Student: An aromatic ring stands out at this site: a loop phenylalanine of the target, endoribonuclease YoeB, with nanobody side chains gathered around it.

The target sequence is MIKAWSDDAWDDYLYWHEQGNKSNIKKINKLIKDIDRSPFAGLGKPEPLKHDLSGKWSRRITDEHRLIYRVENETIFIYSAKDHY

The starting nanobody is QVQLVESGGGLVQAGGSLRLSCAASGFTVSSYTMHWYRQAPGKEREWVAAILSSGGSTHYADSVKGRFTISRDNAKNTVYLQMNSLKPEDTAVYYCNVHLNRGSSRLPSYWGQGTQVTVSS

A model of the two together, with the target as the first chain:
């Protein structure tokens, strides 16, 4: 699928590169590949989000960090790749 | 106005089959990802299956994969959940769900009233 990064998500991804955090980069890359294979089940305990994030999903990067995404129209929209909602 | 109406629930013996229907109005089911969720007594609502817009690829929770099939009939604007090899742990209220993509930062969520499925041993 097409990967579309919000400005915030792209800044999060670049943040991990700037910090040299190879573990988080590798995990984010694995999660995105797994979303492409299986959007709503698989790695990182996929969960549908509620309230103002309803329609979006999360997967765990670490205990502290989440990948927030949505799948529609053959596109993975990546909204966040740092912090916990 | 957007409306989702589930039907086809009932009481069935373990190993049996049921087909659930979700009749939609106010939007075109082929234009949006359609989901089935379920909620068992005393448990949180869990995701069951989805059919994506356009290409119509289907995706399933591990607990139902190989037993359940999601499909749609665009002419009837209806989504189905075929449930085979039913187990007592499949007992739940089943809901269909859509999030409409209206170009806002929020995605309005629409749910049906639910249909009860009871699987006896």
């Amino acid at each position: 699928m097409i990967k579309a990064w919000s400005d915030d998500a792209w800044d999060d991804y670049l943040y991990w590169h700037e910090q040299g955090n190879k573990s988080n980069i590798k995990k984010i890359n694995k999660l995105i590949k797994d979303i492409d294979r299986s959007p709503f089940a698989g790695l990182g305990k996929p969960e549908p989000l509620k309230h103002d994030l309803s329609g979006k999903w999360s997967r765990r990067i670490t205990d502290e960090h989440r990948l927030i995404y949505r799948v529609e129209n053959e596109t993975i929209f990546i909204y966040s790749a740092k912090d916990h909602y | 106005q957007v409306q989702l109406v589930e039907s086809g629930g009932g009481l069935v013996q373990a190993g049996g089959s049921l087909r659930l229907s979700c009749a939609a109005s106010g939007f075109t089911v082929s234009s949006y990802t359609m989901h089935w969720y379920r909620q068992a007594p005393g448990k949180e609502r869990e995701w069951v299956a989805a059919i994506l817009s356009s290409g119509g690829s289907t995706h399933y929770a591990d607990s139902v994969k190989g037993r359940f099939t999601i499909s749609r009939d665009n002419a009837k604007n209806t989504v189905y959940l075929q449930m085979n090899s039913l187990k007592p742990e499949d007992t739940a209220v089943y809901y269909c769900n859509v999030h409409l993509n209206r170009g806002s930062s929020r995605l309005p969520s629409y749910w049906g009233q639910g249909t009860q499925v009871t699987v006896s041993s």

How should I read what follows?

Tutor: The structures, and every verdict on whether binding rises, falls or holds, are computed rather than measured. Numbering is sequential along each chain, with no antibody scheme. That ring is target Phe40, contacted by binder Thr33, His35, Trp47, Ala50 and Leu52. Each round is compared with the parent sequence, the best design so far.

Student: We begin with tyrosine in place of binder Ser53 in CDR2 and asparagine in place of Ser105 in CDR3. Ser53 hydrogen-bonds to target Glu72 and Asn73, while Ser105 grazes target Lys56. Might this variant bind more poorly?

Tutor: Yes, far poorer binding is expected, and no reliable complex emerges. A bulky ring probably cannot fit where serine's small hydroxyl bonds, though either substitution could contribute.

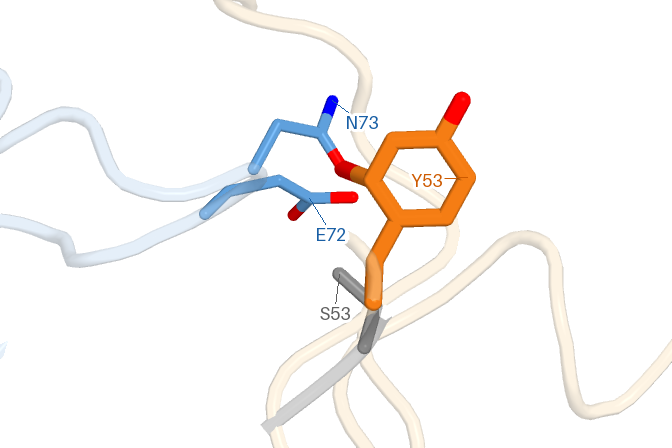
Tyrosine in place of Ser53 near target Glu72 and Asn73, with the old side chain gray, the new one orange and target residues blue. Each close-up shows one of several predicted models, with close polar atoms joined by dashes; the text counts only contacts that most of the models share.

Student: In CDR3, tyrosine replaces Asn101 and glycine replaces Ser105, which brush target Arg70 and Lys56 respectively. Is that an improvement?

Tutor: No, it's a large predicted step backward, with no convincing placement. Such faint contacts hardly explain it; an altered loop shape is one possibility.

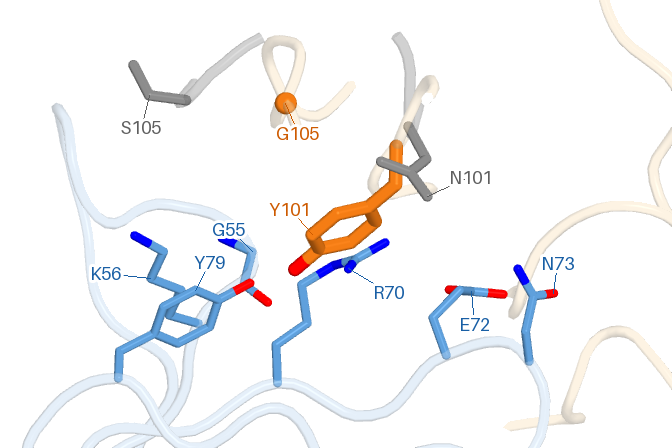
Tyr101 and Gly105, laid onto the parent's pose, with target Lys56, Arg70 and Glu72.

Student: Take tyrosine in place of Gly103 and asparagine in place of Arg106, both in CDR3. Gly103 has no lasting contact, and Arg106 rests against target Asp52. Does this hold on more tightly?

Tutor: Seemingly not; its predicted grip loosens. Tyr103 reaches target Phe77, but Asn106 makes no consistent contact. The new aromatic packing may not repay the loss of a positive charge beside an aspartate.

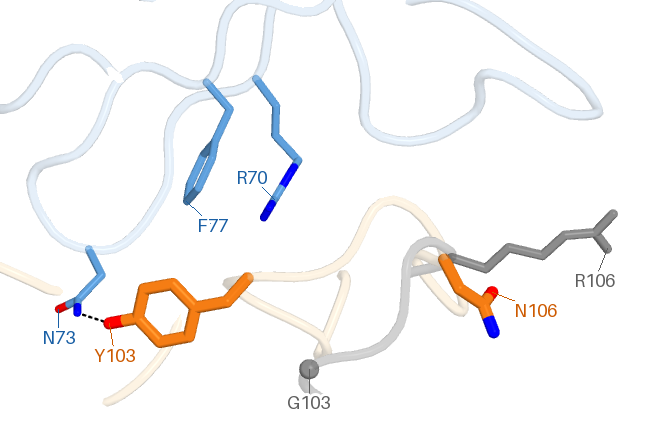
Tyr103 and Asn106 with target Arg70, Asn73 and Phe77, the old binder laid onto the new pose.

Student: Phenylalanine replaces CDR1 His35, which lies against target Phe40, and alanine replaces Arg106, the partner of target Asp52. Should binding be kept, gained or lost?

Tutor: Likely lost, by a wide margin, and the binder's position becomes uncertain. Phenylalanine lacks histidine's polar nitrogens and may crowd Phe40, while alanine gives up the charge. Their effects can't be separated.

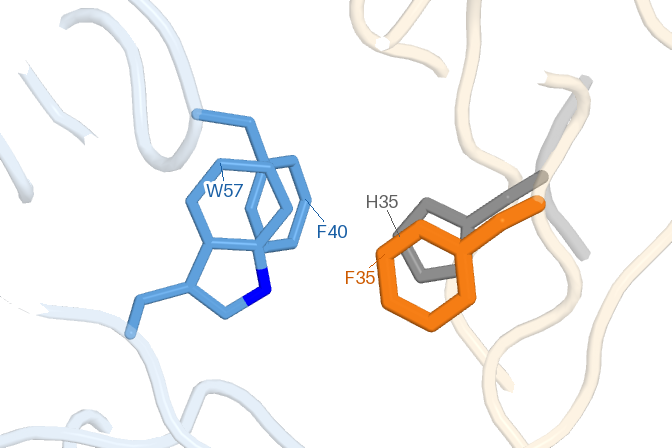
Phenylalanine in place of His35, with target Phe40 and Trp57.

Student: Suppose proline replaces His99 and aspartate replaces Pro108 in CDR3. His99 packs against target Ser54 and Gly55, hydrogen-bonding to the serine and to the glycine's backbone. Pro108 has no regular contact. What would you anticipate?

Tutor: A large predicted improvement, and both substitutions enter the parent sequence. Pro99 still packs on Gly55, and Asp108 has no steady partner, but binder Ser109 now packs against and hydrogen-bonds to target Ser54. Proline restricts the backbone, so removing one and adding another may reshape the loop to bring Ser109 in. Neither substitution can take sole credit.

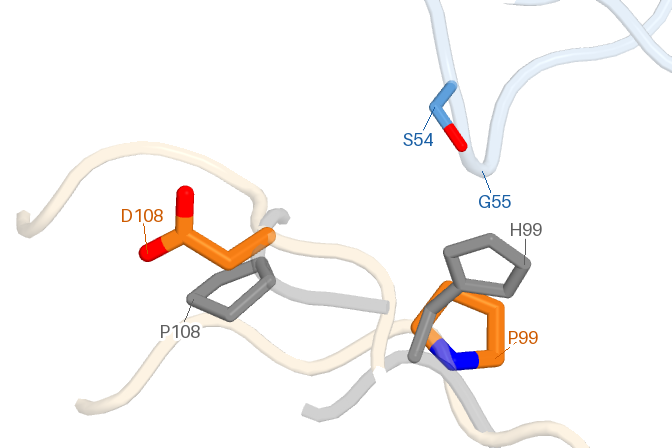
Proline in place of His99 and aspartate in place of Pro108, with target Ser54 and Gly55.

Student: Describe the change in predicted affinity with tyrosine in place of Gly103 and proline in place of Asp108. Neither old residue consistently touches the target.

Tutor: Predicted affinity falls sharply, leaving no trustworthy arrangement. Tyr103 accompanied a milder decline earlier, so Pro108 may suit this loop poorly, although the surrounding sequence differs too.

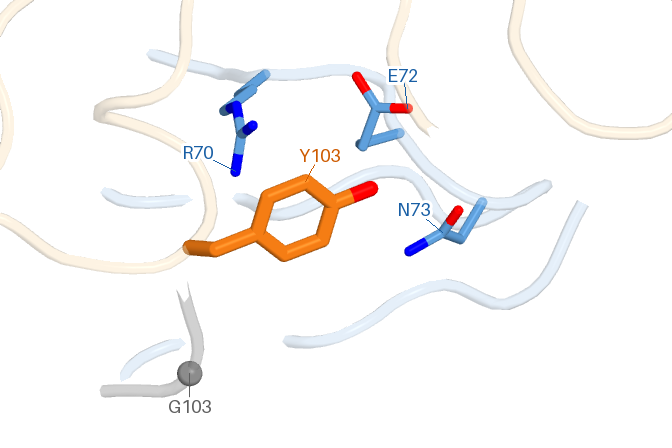
Tyr103, laid onto the parent's pose, with target Arg70, Glu72 and Asn73.

Student: Threonine replaces Ser31 in CDR1, and glycine replaces the binder's own Ser54 in CDR2. The former skims target Glu72 and Asn73, the latter target Glu74. Might binding be poorer?

Tutor: No; it should bind better, and both substitutions join the parent sequence. Thr31 keeps the same faint contacts, and Gly54 has no stable ones, so contacts don't explain the gain. Glycine might ease the CDR2 turn.

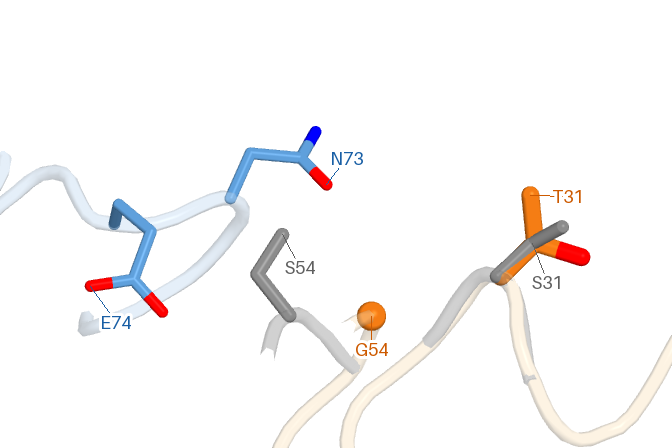
Threonine in place of Ser31 and glycine in place of binder Ser54, with target Asn73 and Glu74.

Student: Consider lysine in place of CDR1 Thr33 and arginine in place of CDR3 Leu107. Thr33 packs on target Phe40 and hydrogen-bonds to Glu72 through both side chain and backbone. Leu107 lies against target Gly55, Lys56 and Arg70. Is this an improvement?

Tutor: No, a major step backward is predicted, without a dependable binding mode. Lysine might seem to suit Glu72, but is probably too long here. Arg107 would also bring positive charge toward Lys56 and Arg70.

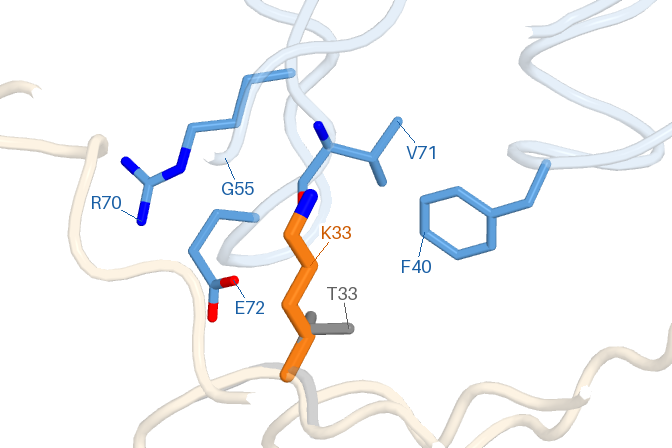
Lys33, laid onto the parent's pose, with target Phe40, Arg70, Val71 and Glu72.

Student: Threonine replaces Ser53, which bonds to target Glu72 and the Asn73 backbone, and aspartate replaces Ser109, which bonds to and packs against target Ser54. Is the hold tighter?

Tutor: Seemingly not; the modelled grip loosens greatly, and the docking is uncertain. Threonine keeps a hydroxyl but adds a methyl, while aspartate's charged side chain normally only accepts hydrogen bonds. Either could upset a close polar fit.

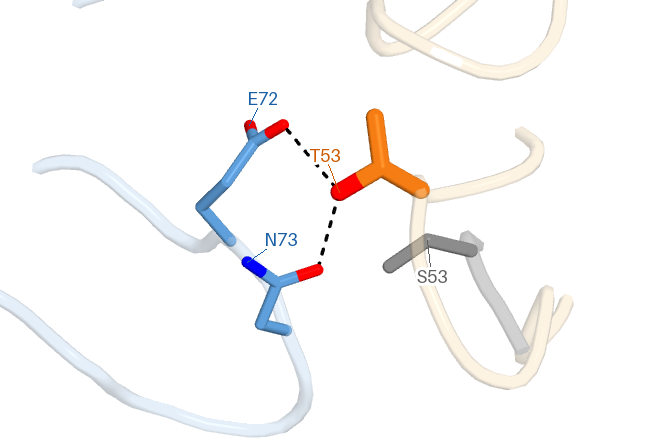
Threonine in place of Ser53, with target Glu72 and Asn73.

Student: In CDR1, glutamate replaces Thr31 and aspartate replaces Tyr32. Both old residues lightly touch target Glu72, and Thr31 also brushes Asn73. Does this keep, gain or lose binding?

Tutor: It is likely to lose a great deal, and no credible complex forms in the prediction. The new carboxylates plausibly repel Glu72, and losing the tyrosine ring may also unsettle CDR1.

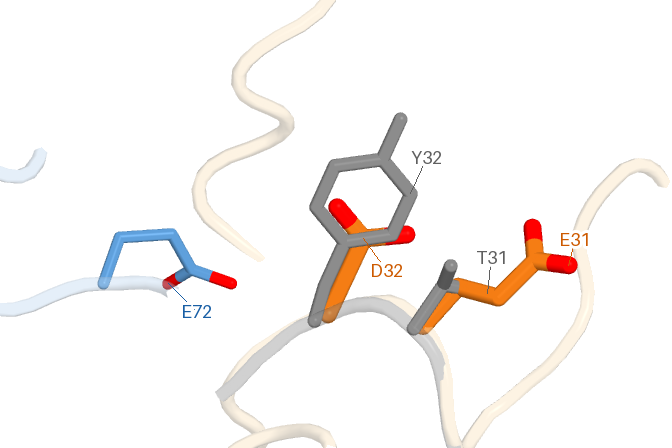
Glutamate in place of Thr31 and aspartate in place of Tyr32, with target Glu72.

Student: What would you anticipate from serine in place of Thr31 and tyrosine in place of Ser53? Both old residues meet target Glu72 and Asn73, Thr31 faintly and Ser53 through hydrogen bonds.

Tutor: A steep predicted decline, with no clear placement. Earlier parents docked with Ser31, so suspicion falls mainly on the bulk of Tyr53, as in the first round.

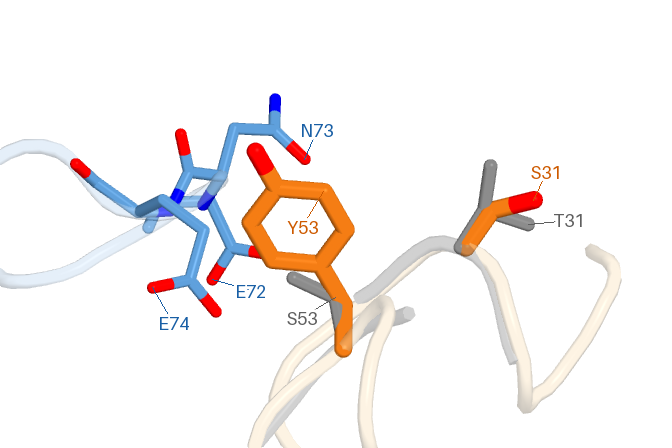
Ser31 and Tyr53, laid onto the parent's pose, with target Glu72, Asn73 and Glu74.

Student: Arginine replaces Thr33, the partner of target Phe40 and Glu72, and tyrosine replaces CDR2 His59, which packs on target Pro39. How does predicted affinity change?

Tutor: Predicted affinity falls a long way, and the complex is unresolved. As with lysine, charge attraction probably can't compensate for a long side chain at position 33. The part played by Tyr59 is unknown.

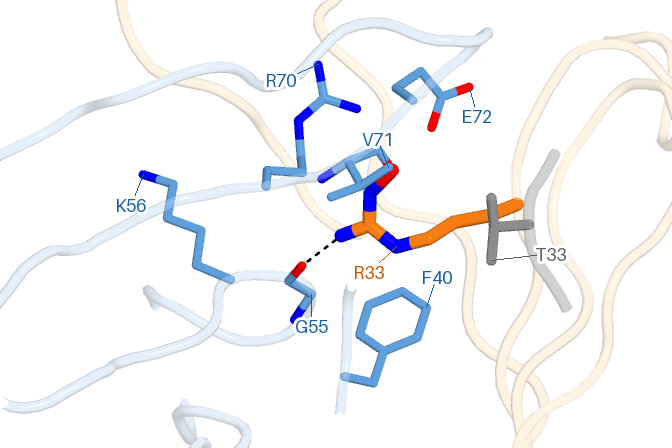
Arginine in place of Thr33, with target Phe40, Arg70, Val71 and Glu72.

Student: Now asparagine replaces Thr33, again at target Phe40 and Glu72, and threonine replaces Ser109, at target Ser54. Might this bind more poorly?

Tutor: Yes, much poorer binding is expected. Asn33 bonds to the backbone of target Val71, giving up Phe40 and Glu72. Thr109 keeps the hydrogen bond to Ser54 but not the packing. Binder Ser53 also loses its bonds to Glu72 and Asn73, and Pro99 leaves Gly55. The whole interface seems to shift, perhaps because threonine's compact pairing of methyl and hydroxyl at position 33 helps seat it.

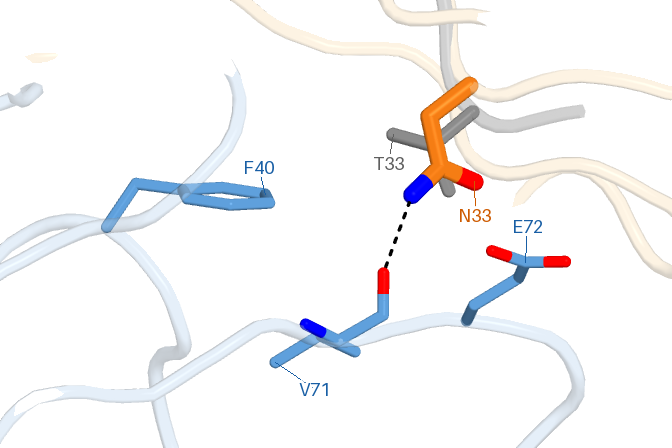
Asparagine in place of Thr33, with target Phe40, Val71 and Glu72.

Student: In CDR2, phenylalanine replaces Leu52, which nestles against target Phe40 and Val71, and serine replaces Gly54, which has no persistent contact. Is that an improvement?

Tutor: No, it's a big predicted step backward, with no reliable fit. The starting design docks with serine at position 54, so the likelier problem is a rigid ring crowding leucine's space.

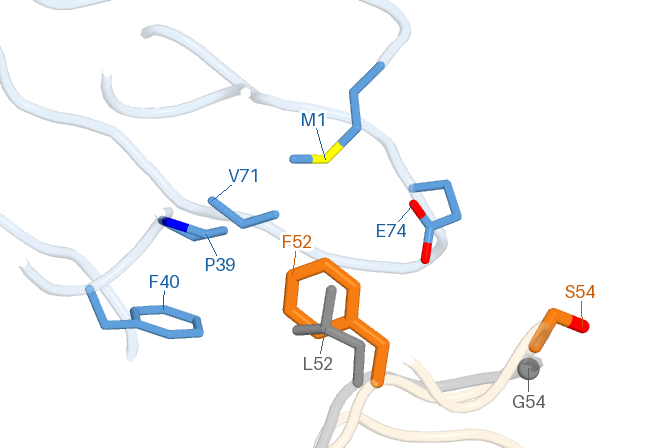
Phenylalanine in place of Leu52 and serine in place of Gly54, with target Pro39, Phe40 and Val71.

Student: Alanine replaces Asn101, which just reaches target Arg70, and glycine replaces Ser109, which bonds to target Ser54. Does this hold more tightly?

Tutor: Seemingly not; the computed grip is far looser and the orientation doubtful. Glycine removes the bonding hydroxyl and may make CDR3 floppier, though Ala101 could matter too.

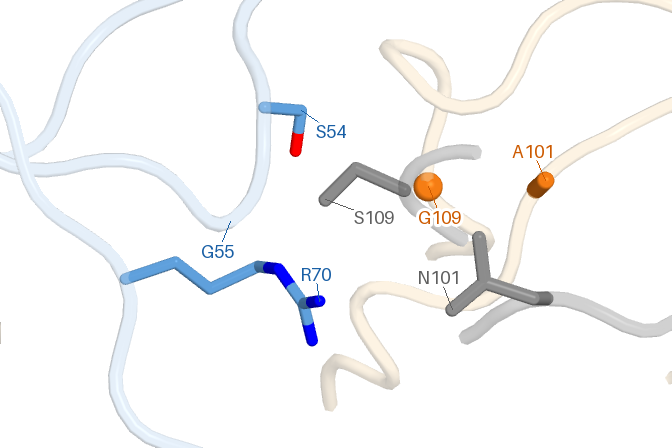
Alanine in place of Asn101 and glycine in place of Ser109, with target Ser54, Gly55 and Arg70.

Student: Arginine replaces Thr31, at the fringe of target Glu72 and Asn73, while glycine again replaces Ser109 beside target Ser54. Is binding kept, gained or lost?

Tutor: A heavy loss is likely, with no settled complex. Gly109 is shared with the previous round, which strengthens the case for the serine and leaves the effect of Arg31 unclear.

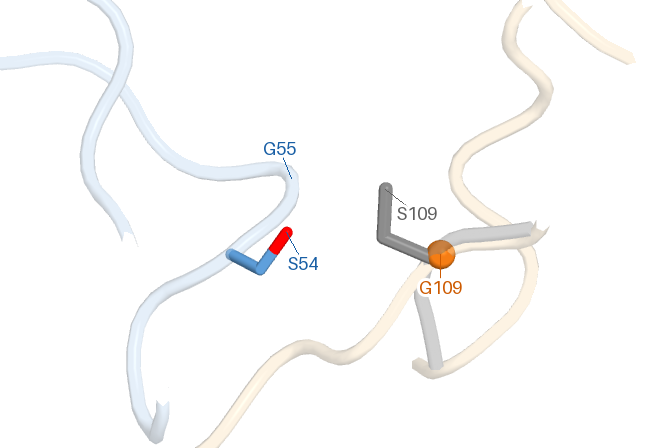
Gly109, laid onto the parent's pose, with target Ser54 and Gly55.

Student: What would you anticipate with serine in place of Leu52, against target Phe40 and Val71, and methionine in place of CDR3 Leu100, which grazes target Arg70?

Tutor: A pronounced decline in predicted binding, without a believable docking. Serine would leave that hydrophobic patch poorly covered. Together with the phenylalanine variant, this suggests position 52 needs leucine's size and nonpolar character, though neither round isolates it.

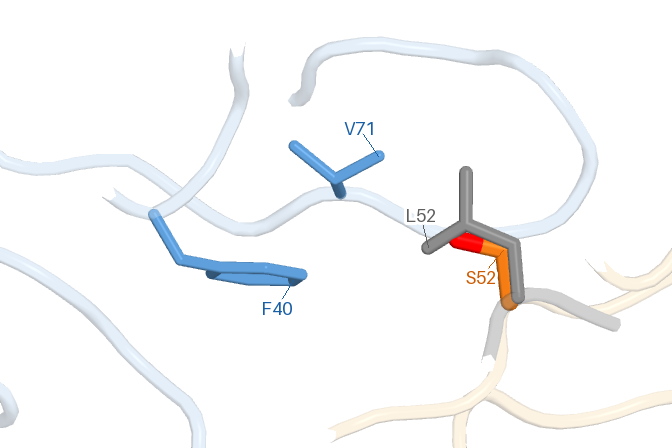
Serine in place of Leu52, with target Phe40 and Val71.

Student: Describe the predicted affinity with phenylalanine in place of Leu100, at the edge of target Arg70, and threonine in place of Ser109, the partner of target Ser54.

Tutor: Predicted affinity drops steeply, and the binder cannot be placed with confidence. Thr109 could still hydrogen-bond in an earlier variant, but its methyl may hinder close packing, and Phe100 may distort the loop.

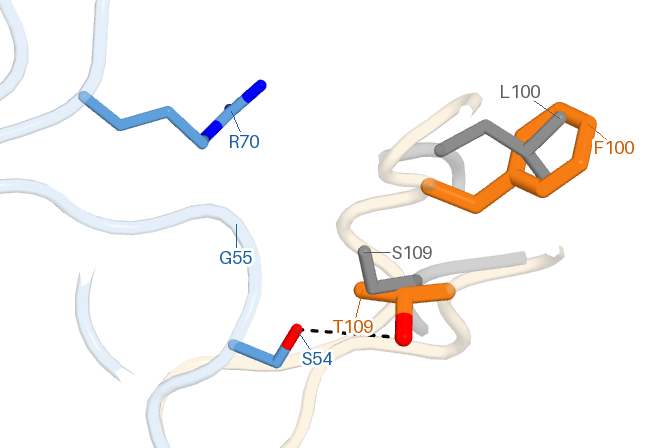
Phenylalanine in place of Leu100 and threonine in place of Ser109, with target Ser54, Gly55 and Arg70.

Student: Which design comes out best overall?

Tutor: The parent sequence from round seven, carrying Thr31, Gly54, Pro99 and Asp108. It is predicted to bind far better than the start, with a confidently modelled interface.

Its sequence is QVQLVESGGGLVQAGGSLRLSCAASGFTVSTYTMHWYRQAPGKEREWVAAILSGGGSTHYADSVKGRFTISRDNAKNTVYLQMNSLKPEDTAVYYCNVPLNRGSSRLDSYWGQGTQVTVSS

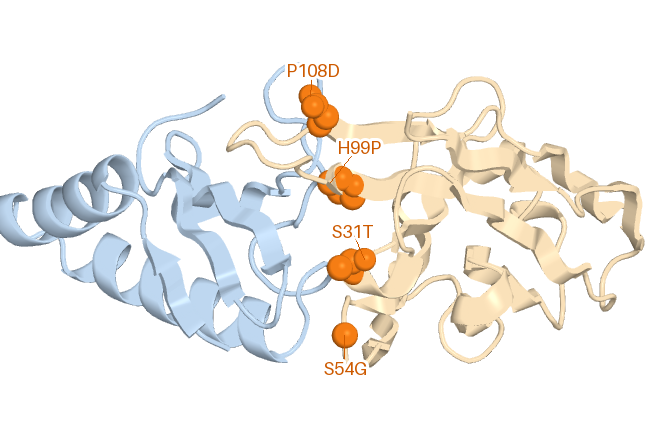
The whole final complex, with the target pale blue, the binder pale orange and side chains that differ from the start as orange spheres.

Student: So what does this target want from a binder?

Tutor: The predictions favor a snug cradle for target Phe40, built from binder Thr33, His35, Trp47, Ala50 and a medium-sized aliphatic Leu52. Alongside, binder Trp47, Tyr37 and His59 lay their rings against target Trp57, Pro48 and Pro39 respectively. Target Glu72 suits the small hydroxyl side chains of Thr33 and Ser53, with Ser53 also bonding to the Asn73 backbone.

In CDR3, they favor Pro99 paired with Asp108, a nonpolar Leu107 against target Gly55, Lys56 and Arg70, and serine at 109 for target Ser54. They disfavor long cations or asparagine at 33, a ring or serine at 52, anything larger than serine at 53, acids at 31 and 32, and proline at 108. Since substitutions always come in pairs, each single-position preference remains an inference.